# Shaping a minibinder against the ribonuclease P protein

The target is the ribonuclease P protein component from the Terrabacteria group.

Target sequence: MKRQWSLTTGEQFDAVFRRGRAYYGSIIAVRALRSTLAVSRLGLVVGKKVGGAVERNRAKRRIRQIVGVRALPPGWDLVVIARSGMQSAHYRDVECELRQLLQRAGVIRVCYGDDDRPDTVVSEDHL

Starting minibinder: PKLITAAEAKAKMAVLFKMLKNAEDYDEARAEAVDVIQRALASGIPKEKVKSYARFALALIEFMAEDDPDDKDDKEAIAELKKILKQLQ

This is the structural model for those sequences.
Amino acid sequence: MKRQWSLTTGEQFDAVFRRGRAYYGSIIAVRALRSTLAVSRLGLVVGKKVGGAVERNRAKRRIRQIVGVRALPPGWDLVVIARSGMQSAHYRDVECELRQLLQRAGVIRVCYGDDDRPDTVVSEDHL
Amino acid sequence: PKLITAAEAKAKMAVLFKMLKNAEDYDEARAEAVDVIQRALASGIPKEKVKSYARFALALIEFMAEDDPDDKDDKEAIAELKKILKQLQ
Repeated sequence: MKRQWSLTTGEQFDAVFRRGRAYYGSIIAVRALRSTLAVSRLGLVVGKKVGGAVERNRAKRRIRQIVGVRALPPGWDLVVIARSGMQSAHYRDVECELRQLLQRAGVIRVCYGDDDRPDTVVSEDHL
Repeated sequence: PKLITAAEAKAKMAVLFKMLKNAEDYDEARAEAVDVIQRALASGIPKEKVKSYARFALALIEFMAEDDPDDKDDKEAIAELKKILKQLQ
């Protein structure tokens, strides 16, 4: 869906490449740029060694699902790059790395004692 | 060099941008992007627009080259785009 939550133009991508900060993992890279918009926006780049059309589309779907750009704090322009090895990674590994990169960029936070998470609820049942 | 209008360059770069970021027909898209940028420079298209095209293409091709460091055609494209950007400083 190329709407208010998407980066779609060369100018938008160039701005993130020039002015954003880069964060690198083994199978993903993230570039993040602060904006004044009331929403965050996501753009995708797929590396040439990720595979054919099926693998590239799968990589994009996994990234969109994990990022959940509509639920992010507002004011971020993000470019997420699928790197070589993404096509062979287990979903959990992709999710772990992508969330770690977003945390390093300051896009999301790990809140100690966040009570609404399932893990937190389970921990509260200790005697 | 074969001249190109601003409208033609803009339209071609929009298509090539999509091809590069998605790695669709990458080898052809890389070569065509360098060609369009060279022609834009030779055709008197405003320097800030030529710089924008070159910066974006360079960033994507450099990123692609990280995953395929032995591709000589990537290296040649990168060198040419850097030369153009230096010329336009």

Every structure and every effect on binding described here is a computed prediction, not a measurement.

## Around the target's Phe13

We begin with K21F+R55E, and the pair is predicted to impair binding severely. In the starting binder, Lys21 on helix 1 lies against the target's Phe13 and forms a backbone hydrogen bond with its Val46, while Arg55 on helix 3 rests beside target Arg18. Glutamate might seem a better neighbor for that arginine, but the variant cannot be placed reliably on the target, so we cannot tell which swap is responsible. The start remains our incumbent, the best design so far.

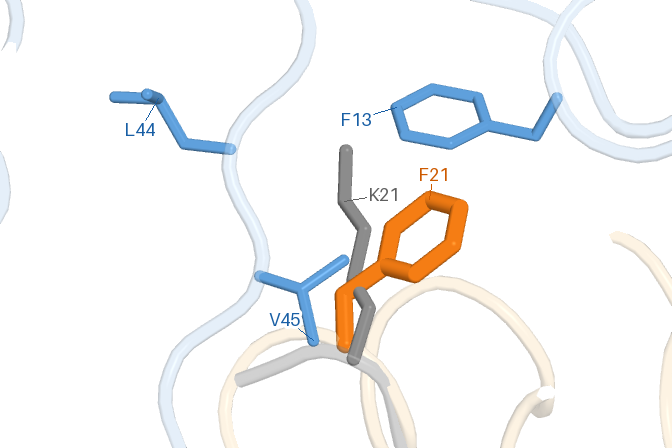
K21F near target Phe13, Leu44 and Val45, with the old side chain gray, the new one orange and the target's residues blue. Only one of the repeated predictions is pictured each time, with dashes for its possible hydrogen bonds; only those that persist from model to model count as bonds in the text.

Step two, F17Y+F56T, is predicted to be harmful. The binder's new Tyr17 sits more closely against target Gly10, and its Thr56 hydrogen-bonds to that glycine's backbone. But the ring that covered the target's Phe13 and Phe17 is gone. Uncovering those nonpolar side chains is the likely cost, though the two swaps are not separated.

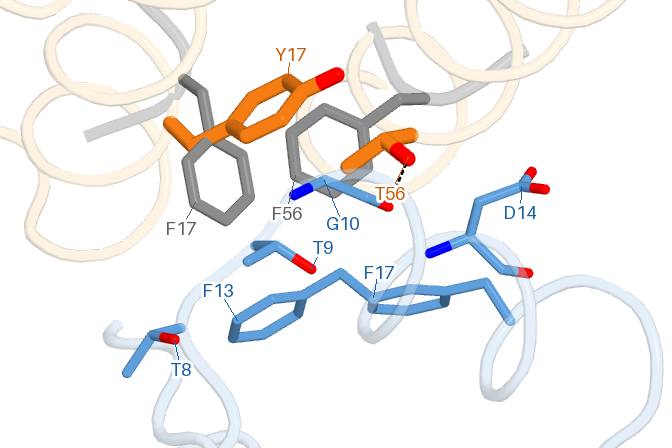
F17Y+F56T with target Gly10, Phe13, Asp14 and Phe17.

## The lysine loop and the nearby strands

In step three we have D68E alone, and predicted binding suffers badly. Asp68, in a binder loop, forms salt bridges with the target's Lys48 and Lys49. Glutamate keeps them, but no longer nestles against Lys48, and the binder's Asp67 loses its hydrogen bond to the backbone of target Ser84. The charge is unchanged, so the extra length probably upsets a close fit.

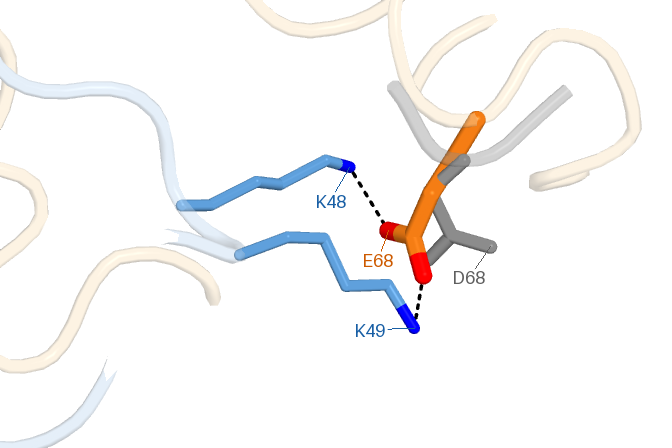
D68E beside target Lys48 and Lys49.

Step four brings A6E+F63I, which is predicted to improve binding. Binder position 6 has no lasting contact with the target either way. On helix 3, Phe63 touched target Ile81, whereas Ile63 reaches both Ile81 and target Phe17. The binder's Arg55 also settles against target Asp14. The branched side chain may fit this nonpolar patch better, although we cannot exclude a contribution from Glu6. Both swaps enter the incumbent.

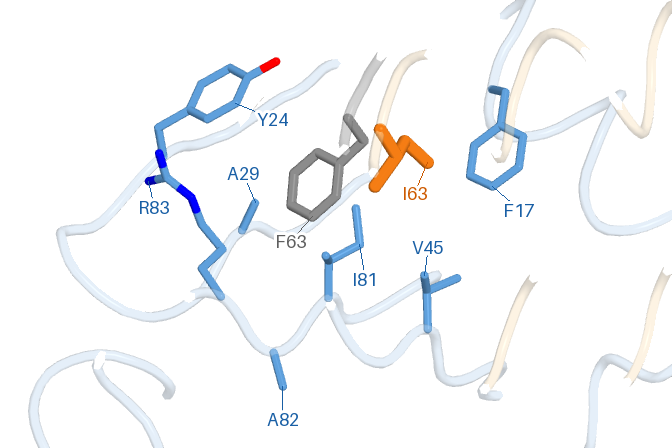
F63I among target Phe17, Val45 and Ile81.

Next comes E66R+D68E, predicted to be very harmful. The binder's Arg66 leans on target Tyr24 but brings its positive charge near target Arg83. Its Glu68 holds target Lys48 this time and lets go of Lys49. Repulsion may add to the damage, but remember that D68E was costly on its own.

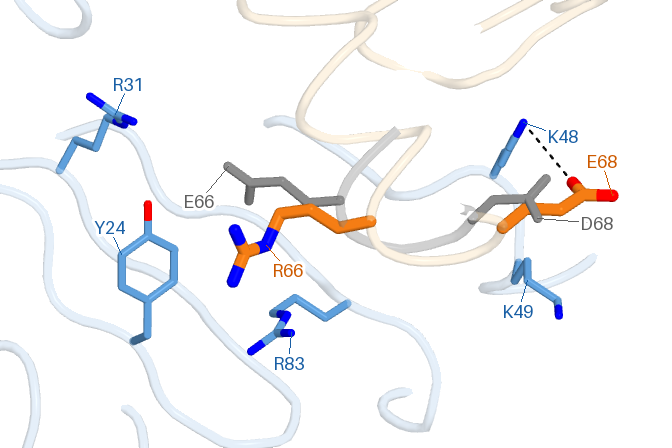
E66R+D68E with target Tyr24, Lys48, Lys49 and Arg83.

With K21R+M64H, step six, predicted binding improves. The binder's Arg21 keeps the backbone bond to target Val46 and restores a contact with Phe13 that the incumbent's lysine lacks. Its His64 lies along target Gly47 and Lys48, as methionine did, and adds a hydrogen bond to the Lys48 backbone. Binder residues Phe56, Ile63 and Asp67 gain contacts too. A polar ring plausibly suits an exposed loop backbone, but the credit belongs to the pair, and we carry both forward.

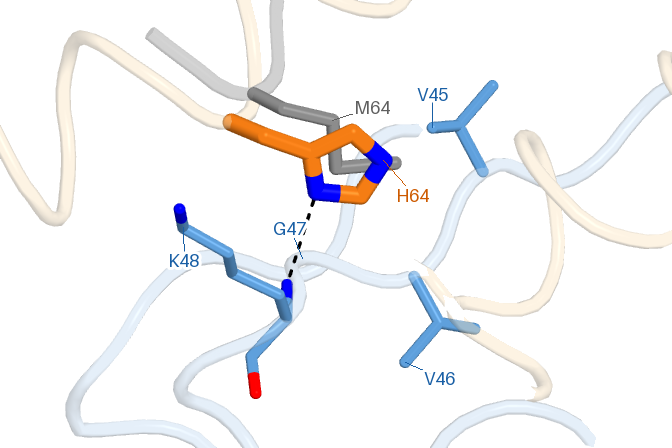
M64H alongside target Val46, Gly47 and Lys48.

## The turn after helix 1 and the binder's acidic cluster

Step seven is N22D+A23G, and it is predicted to be harmless, with no real gain. The binder's Asp22 keeps the backbone hydrogen bond to target Arg56 and replaces a hydrogen bond to target Lys60 with a salt bridge. Its Gly23 gives up alanine's contact with target Lys48, and its Asp67 slips off target Lys49. These effects may be small or may cancel. The incumbent stays.

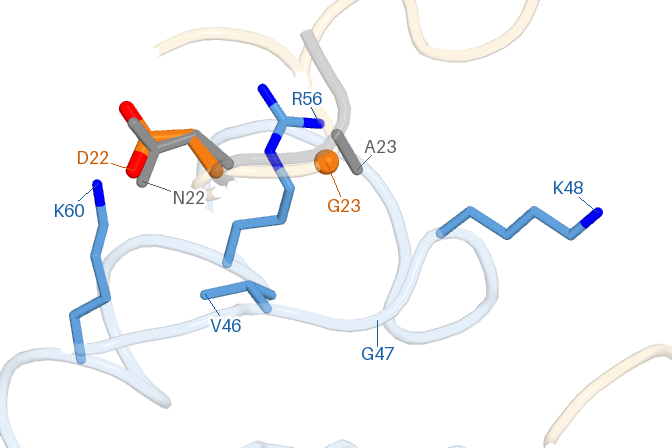
N22D+A23G near target Lys48, Arg56 and Lys60.

What about A23L? It is predicted to impair binding sharply. Leucine touches the target's Lys48 and Arg56, and the binder's Asp67 picks up contacts. However, the binder's Arg21 and Asn22 lose their hydrogen bonds to target Val46, Arg56 and Lys60. The larger side chain seems to pry the end of helix 1 away.

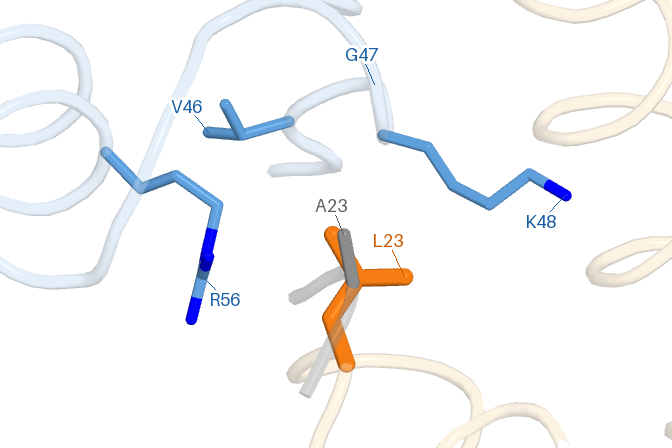
A23L with target Val46, Lys48 and Arg56.

For step nine, D67G, the prediction is impaired binding. Asp67, at the end of binder helix 3, touches the target's Lys49 and Ser84 and hydrogen-bonds to the Ser84 backbone. Glycine merely grazes Lys49. We have probably removed an anchor, and glycine's flexibility may loosen the helix as well.

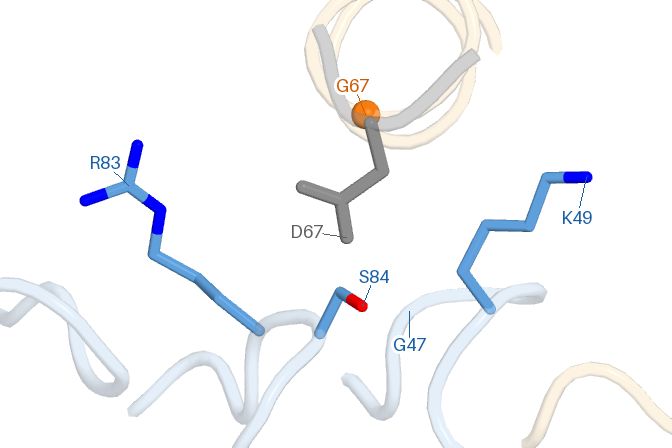
D67G near target Lys49, Arg83 and Ser84.

Step ten, D67Q+D74Y, is predicted to do a great deal of harm. The binder's Gln67 leaves target Lys49 and Ser84 for Ile81 and Arg83, while Tyr74 on helix 4 cannot keep aspartate's salt bridge to target Lys48. New salt bridges form elsewhere, but the binder's Ala23, Phe56 and Leu60 each lose a contact. Apparently the new charge pairs cannot make up for the disturbed fit.

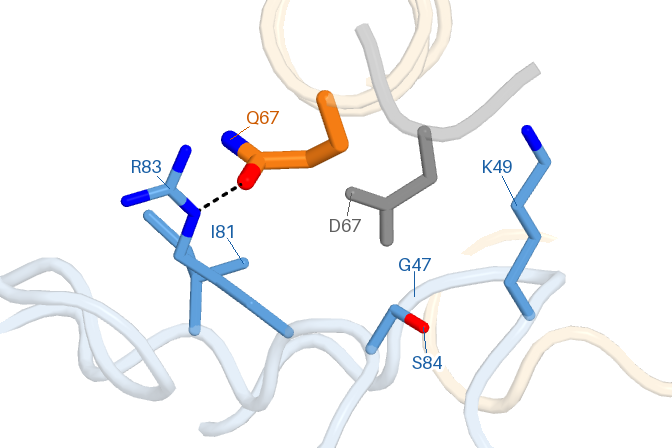
D67Q among target Lys49, Ile81, Arg83 and Ser84.

Now take M19K+N22D, which leaves predicted binding essentially unchanged. Binder position 19 makes no consistent target contact before or after, and Asp22 again forms a salt bridge with target Lys60. Together with step seven, this suggests that asparagine and aspartate serve about equally well here. We keep the incumbent.

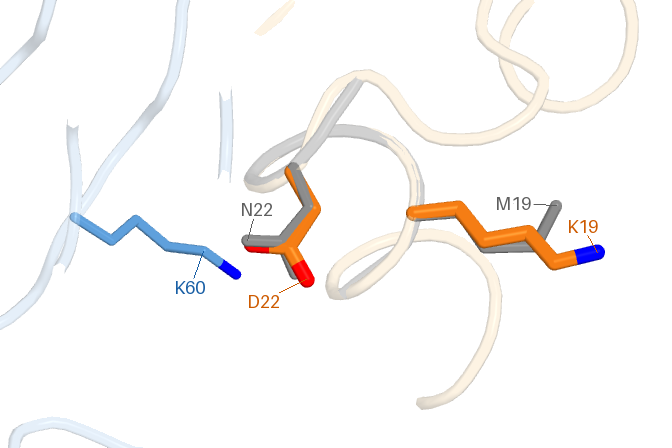
M19K+N22D, shown with target Lys60.

In step twelve, A23Q is predicted to be strongly harmful. Glutamine spreads over the target's Val46, Gly47 and Lys48, and even hydrogen-bonds to the Lys48 backbone. Farther off, though, binder Arg55 loses a salt bridge to target Asp14, and binder Ile63 parts from target Val45. Making room for glutamine may shift the whole binder.

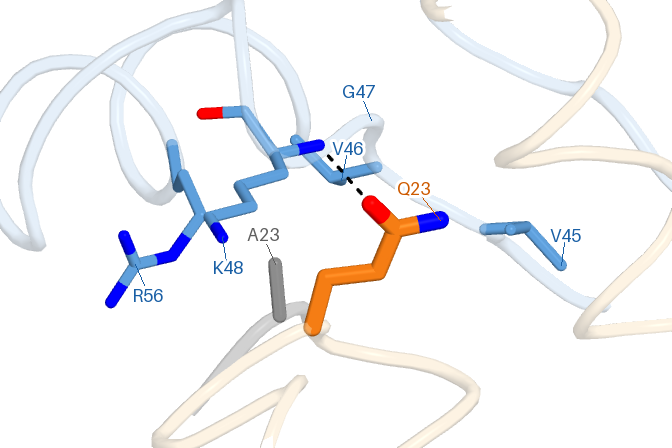
A23Q beside target Val46, Gly47 and Lys48.

Then A23E, and the predicted loss of binding is again large. Alanine fitted against target Lys48, but glutamate yields no trustworthy arrangement of the complex, so we have no contacts to interpret. Since leucine, glutamine and glutamate all fare badly, size is the simplest explanation, even with a positive charge nearby.

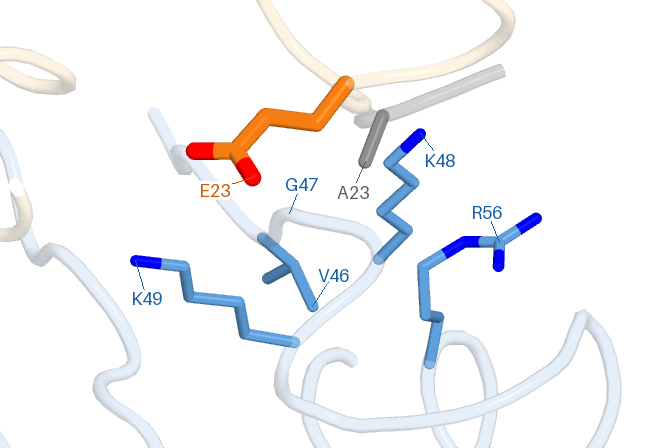
A23E with target Lys48, Lys49 and Arg56.

Step fourteen, D74W, is predicted to impair binding. Tryptophan forfeits the salt bridge to target Lys48 and finds no stable partner. The binder's Asp67 and Asp68 also lose close contact with target Lys49 and Lys48, respectively. We can infer that Asp74 helps hold the acidic cluster against the lysine loop.

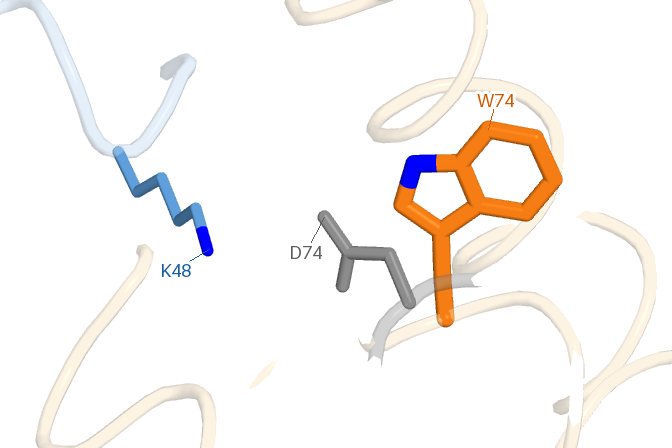
D74W and target Lys48.

## The target's first helix and its surroundings

Step fifteen combines R21M+L60Y, and predicted binding falls steeply. The binder's Met21 preserves the contact with target Phe13 and the backbone bond to Val46. Its Tyr60 abandons target Val45 for Phe13, and its Phe56 moves from the target's Phe13 and Phe17 to Glu11 and Asp14. That looks like a poor trade for an aromatic ring, but the contacts do not settle the cause.

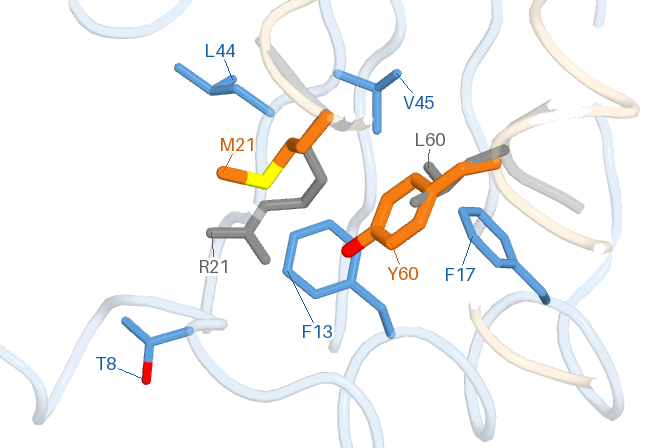
R21M+L60Y among target Phe13, Phe17 and Val45.

R55K+L60F, step sixteen, is predicted to be harmless but no better, so the incumbent stands. The binder's Lys55 keeps the salt bridge to target Asp14 and stays near Arg18. Its Phe60 covers target Phe13 and Phe17, while its Phe56 moves just as before. That movement alone therefore cannot explain step fifteen. The difference may lie in keeping target Phe17 covered, retaining binder Arg21 or avoiding tyrosine's hydroxyl.

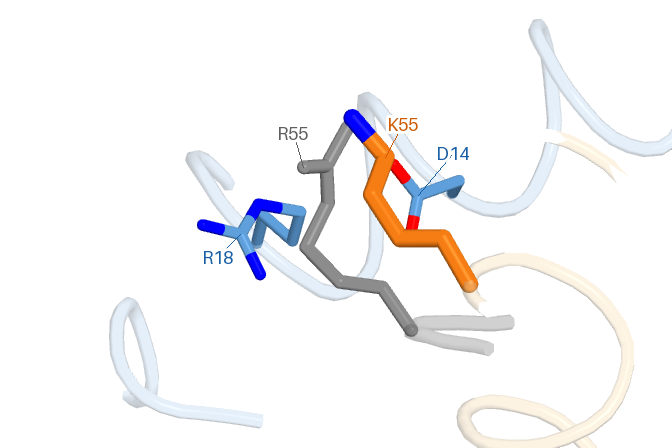
R55K with target Asp14 and Arg18.

Step seventeen is S52V, a swap predicted to be helpful. On binder helix 3, serine only brushes target Asp14, whereas valine fits against the target's Gly10, Glu11 and Asp14. Glycine leaves a hollow on a helix surface, and valine's methyl groups plausibly fill it. This swap comes alone, so it earns the credit and joins the incumbent.

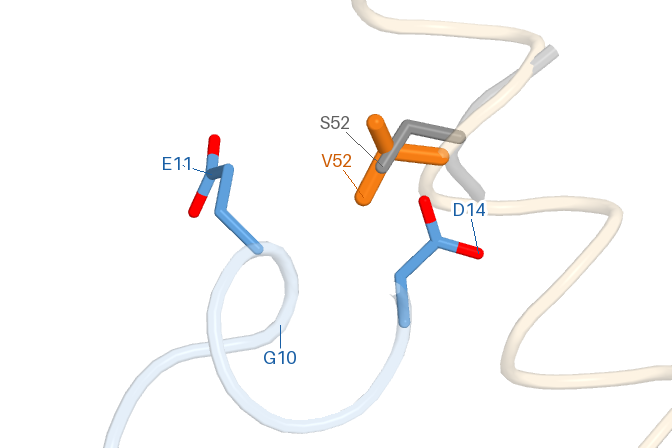
S52V beside target Gly10, Glu11 and Asp14.

Step eighteen, N22Y+V52S, is predicted to impair binding. The binder's Tyr22 keeps the backbone bond to target Arg56 and lies against Leu44 and Lys60, but gives up the hydrogen bond to Lys60. Its Ser52 loses valine's snug fit, and its Asp67 loses a salt bridge to target Arg83. Undoing the previous gain could be explanation enough, so tyrosine's own effect remains uncertain.

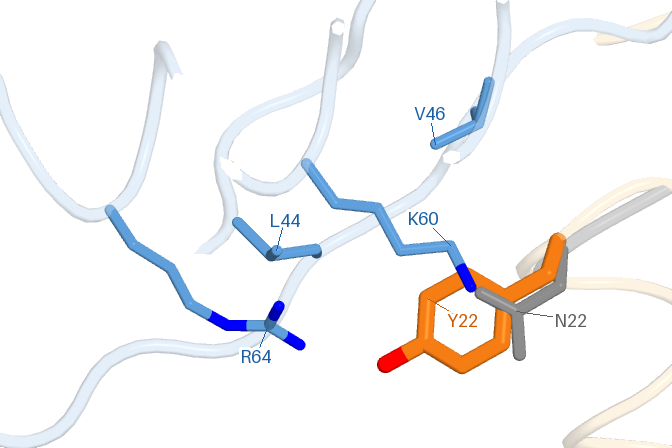
N22Y near target Leu44, Val46 and Lys60.

## What this target wants

The best design overall is the incumbent from step seventeen. It carries A6E+K21R+S52V+F63I+M64H and is predicted to bind far better than the start.

Its sequence: PKLITEAEAKAKMAVLFKMLRNAEDYDEARAEAVDVIQRALASGIPKEKVKVYARFALALIEIHAEDDPDDKDDKEAIAELKKILKQLQ

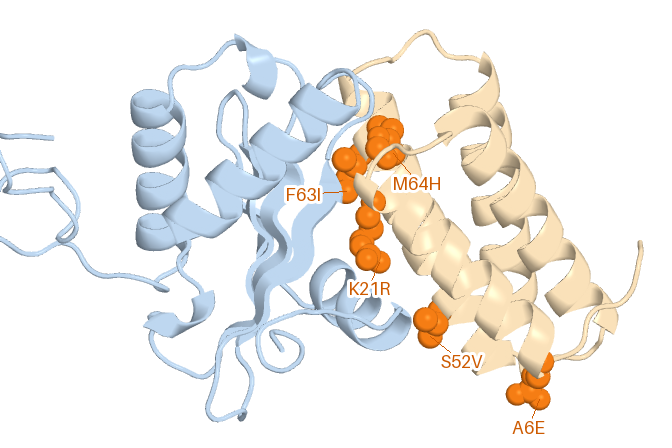
The whole final complex, with the target pale blue, the binder pale orange and the side chains that differ from the start as orange spheres.

The predictions favor a nonpolar face on binder helix 3. Val52 sits beside target Gly10, Phe56 covers target Phe13 and Phe17, and Leu60 and Ile63 together meet target Val45 and Ile81. Within paired swaps, phenylalanine is tolerated at binder position 60 and lysine at 55, while variants with Thr56, Tyr60 or Glu55 fare worse.

Around the target's Lys48 and Lys49, they favor short acidic side chains: binder Asp67, Asp68 and Asp74, alongside the untested Asp71. Avoid removing these or making them bulkier, since even glutamate at 68 is costly. The binder's Arg21 and His64, favored as a pair, hydrogen-bond to the target's backbone nearby, and position 22 appears to accept asparagine or aspartate facing target Lys60.

At binder position 23, the predictions favor staying small, with alanine or perhaps glycine. A larger side chain can add contacts of its own there and still weaken predicted binding, apparently by disturbing the rest of the interface.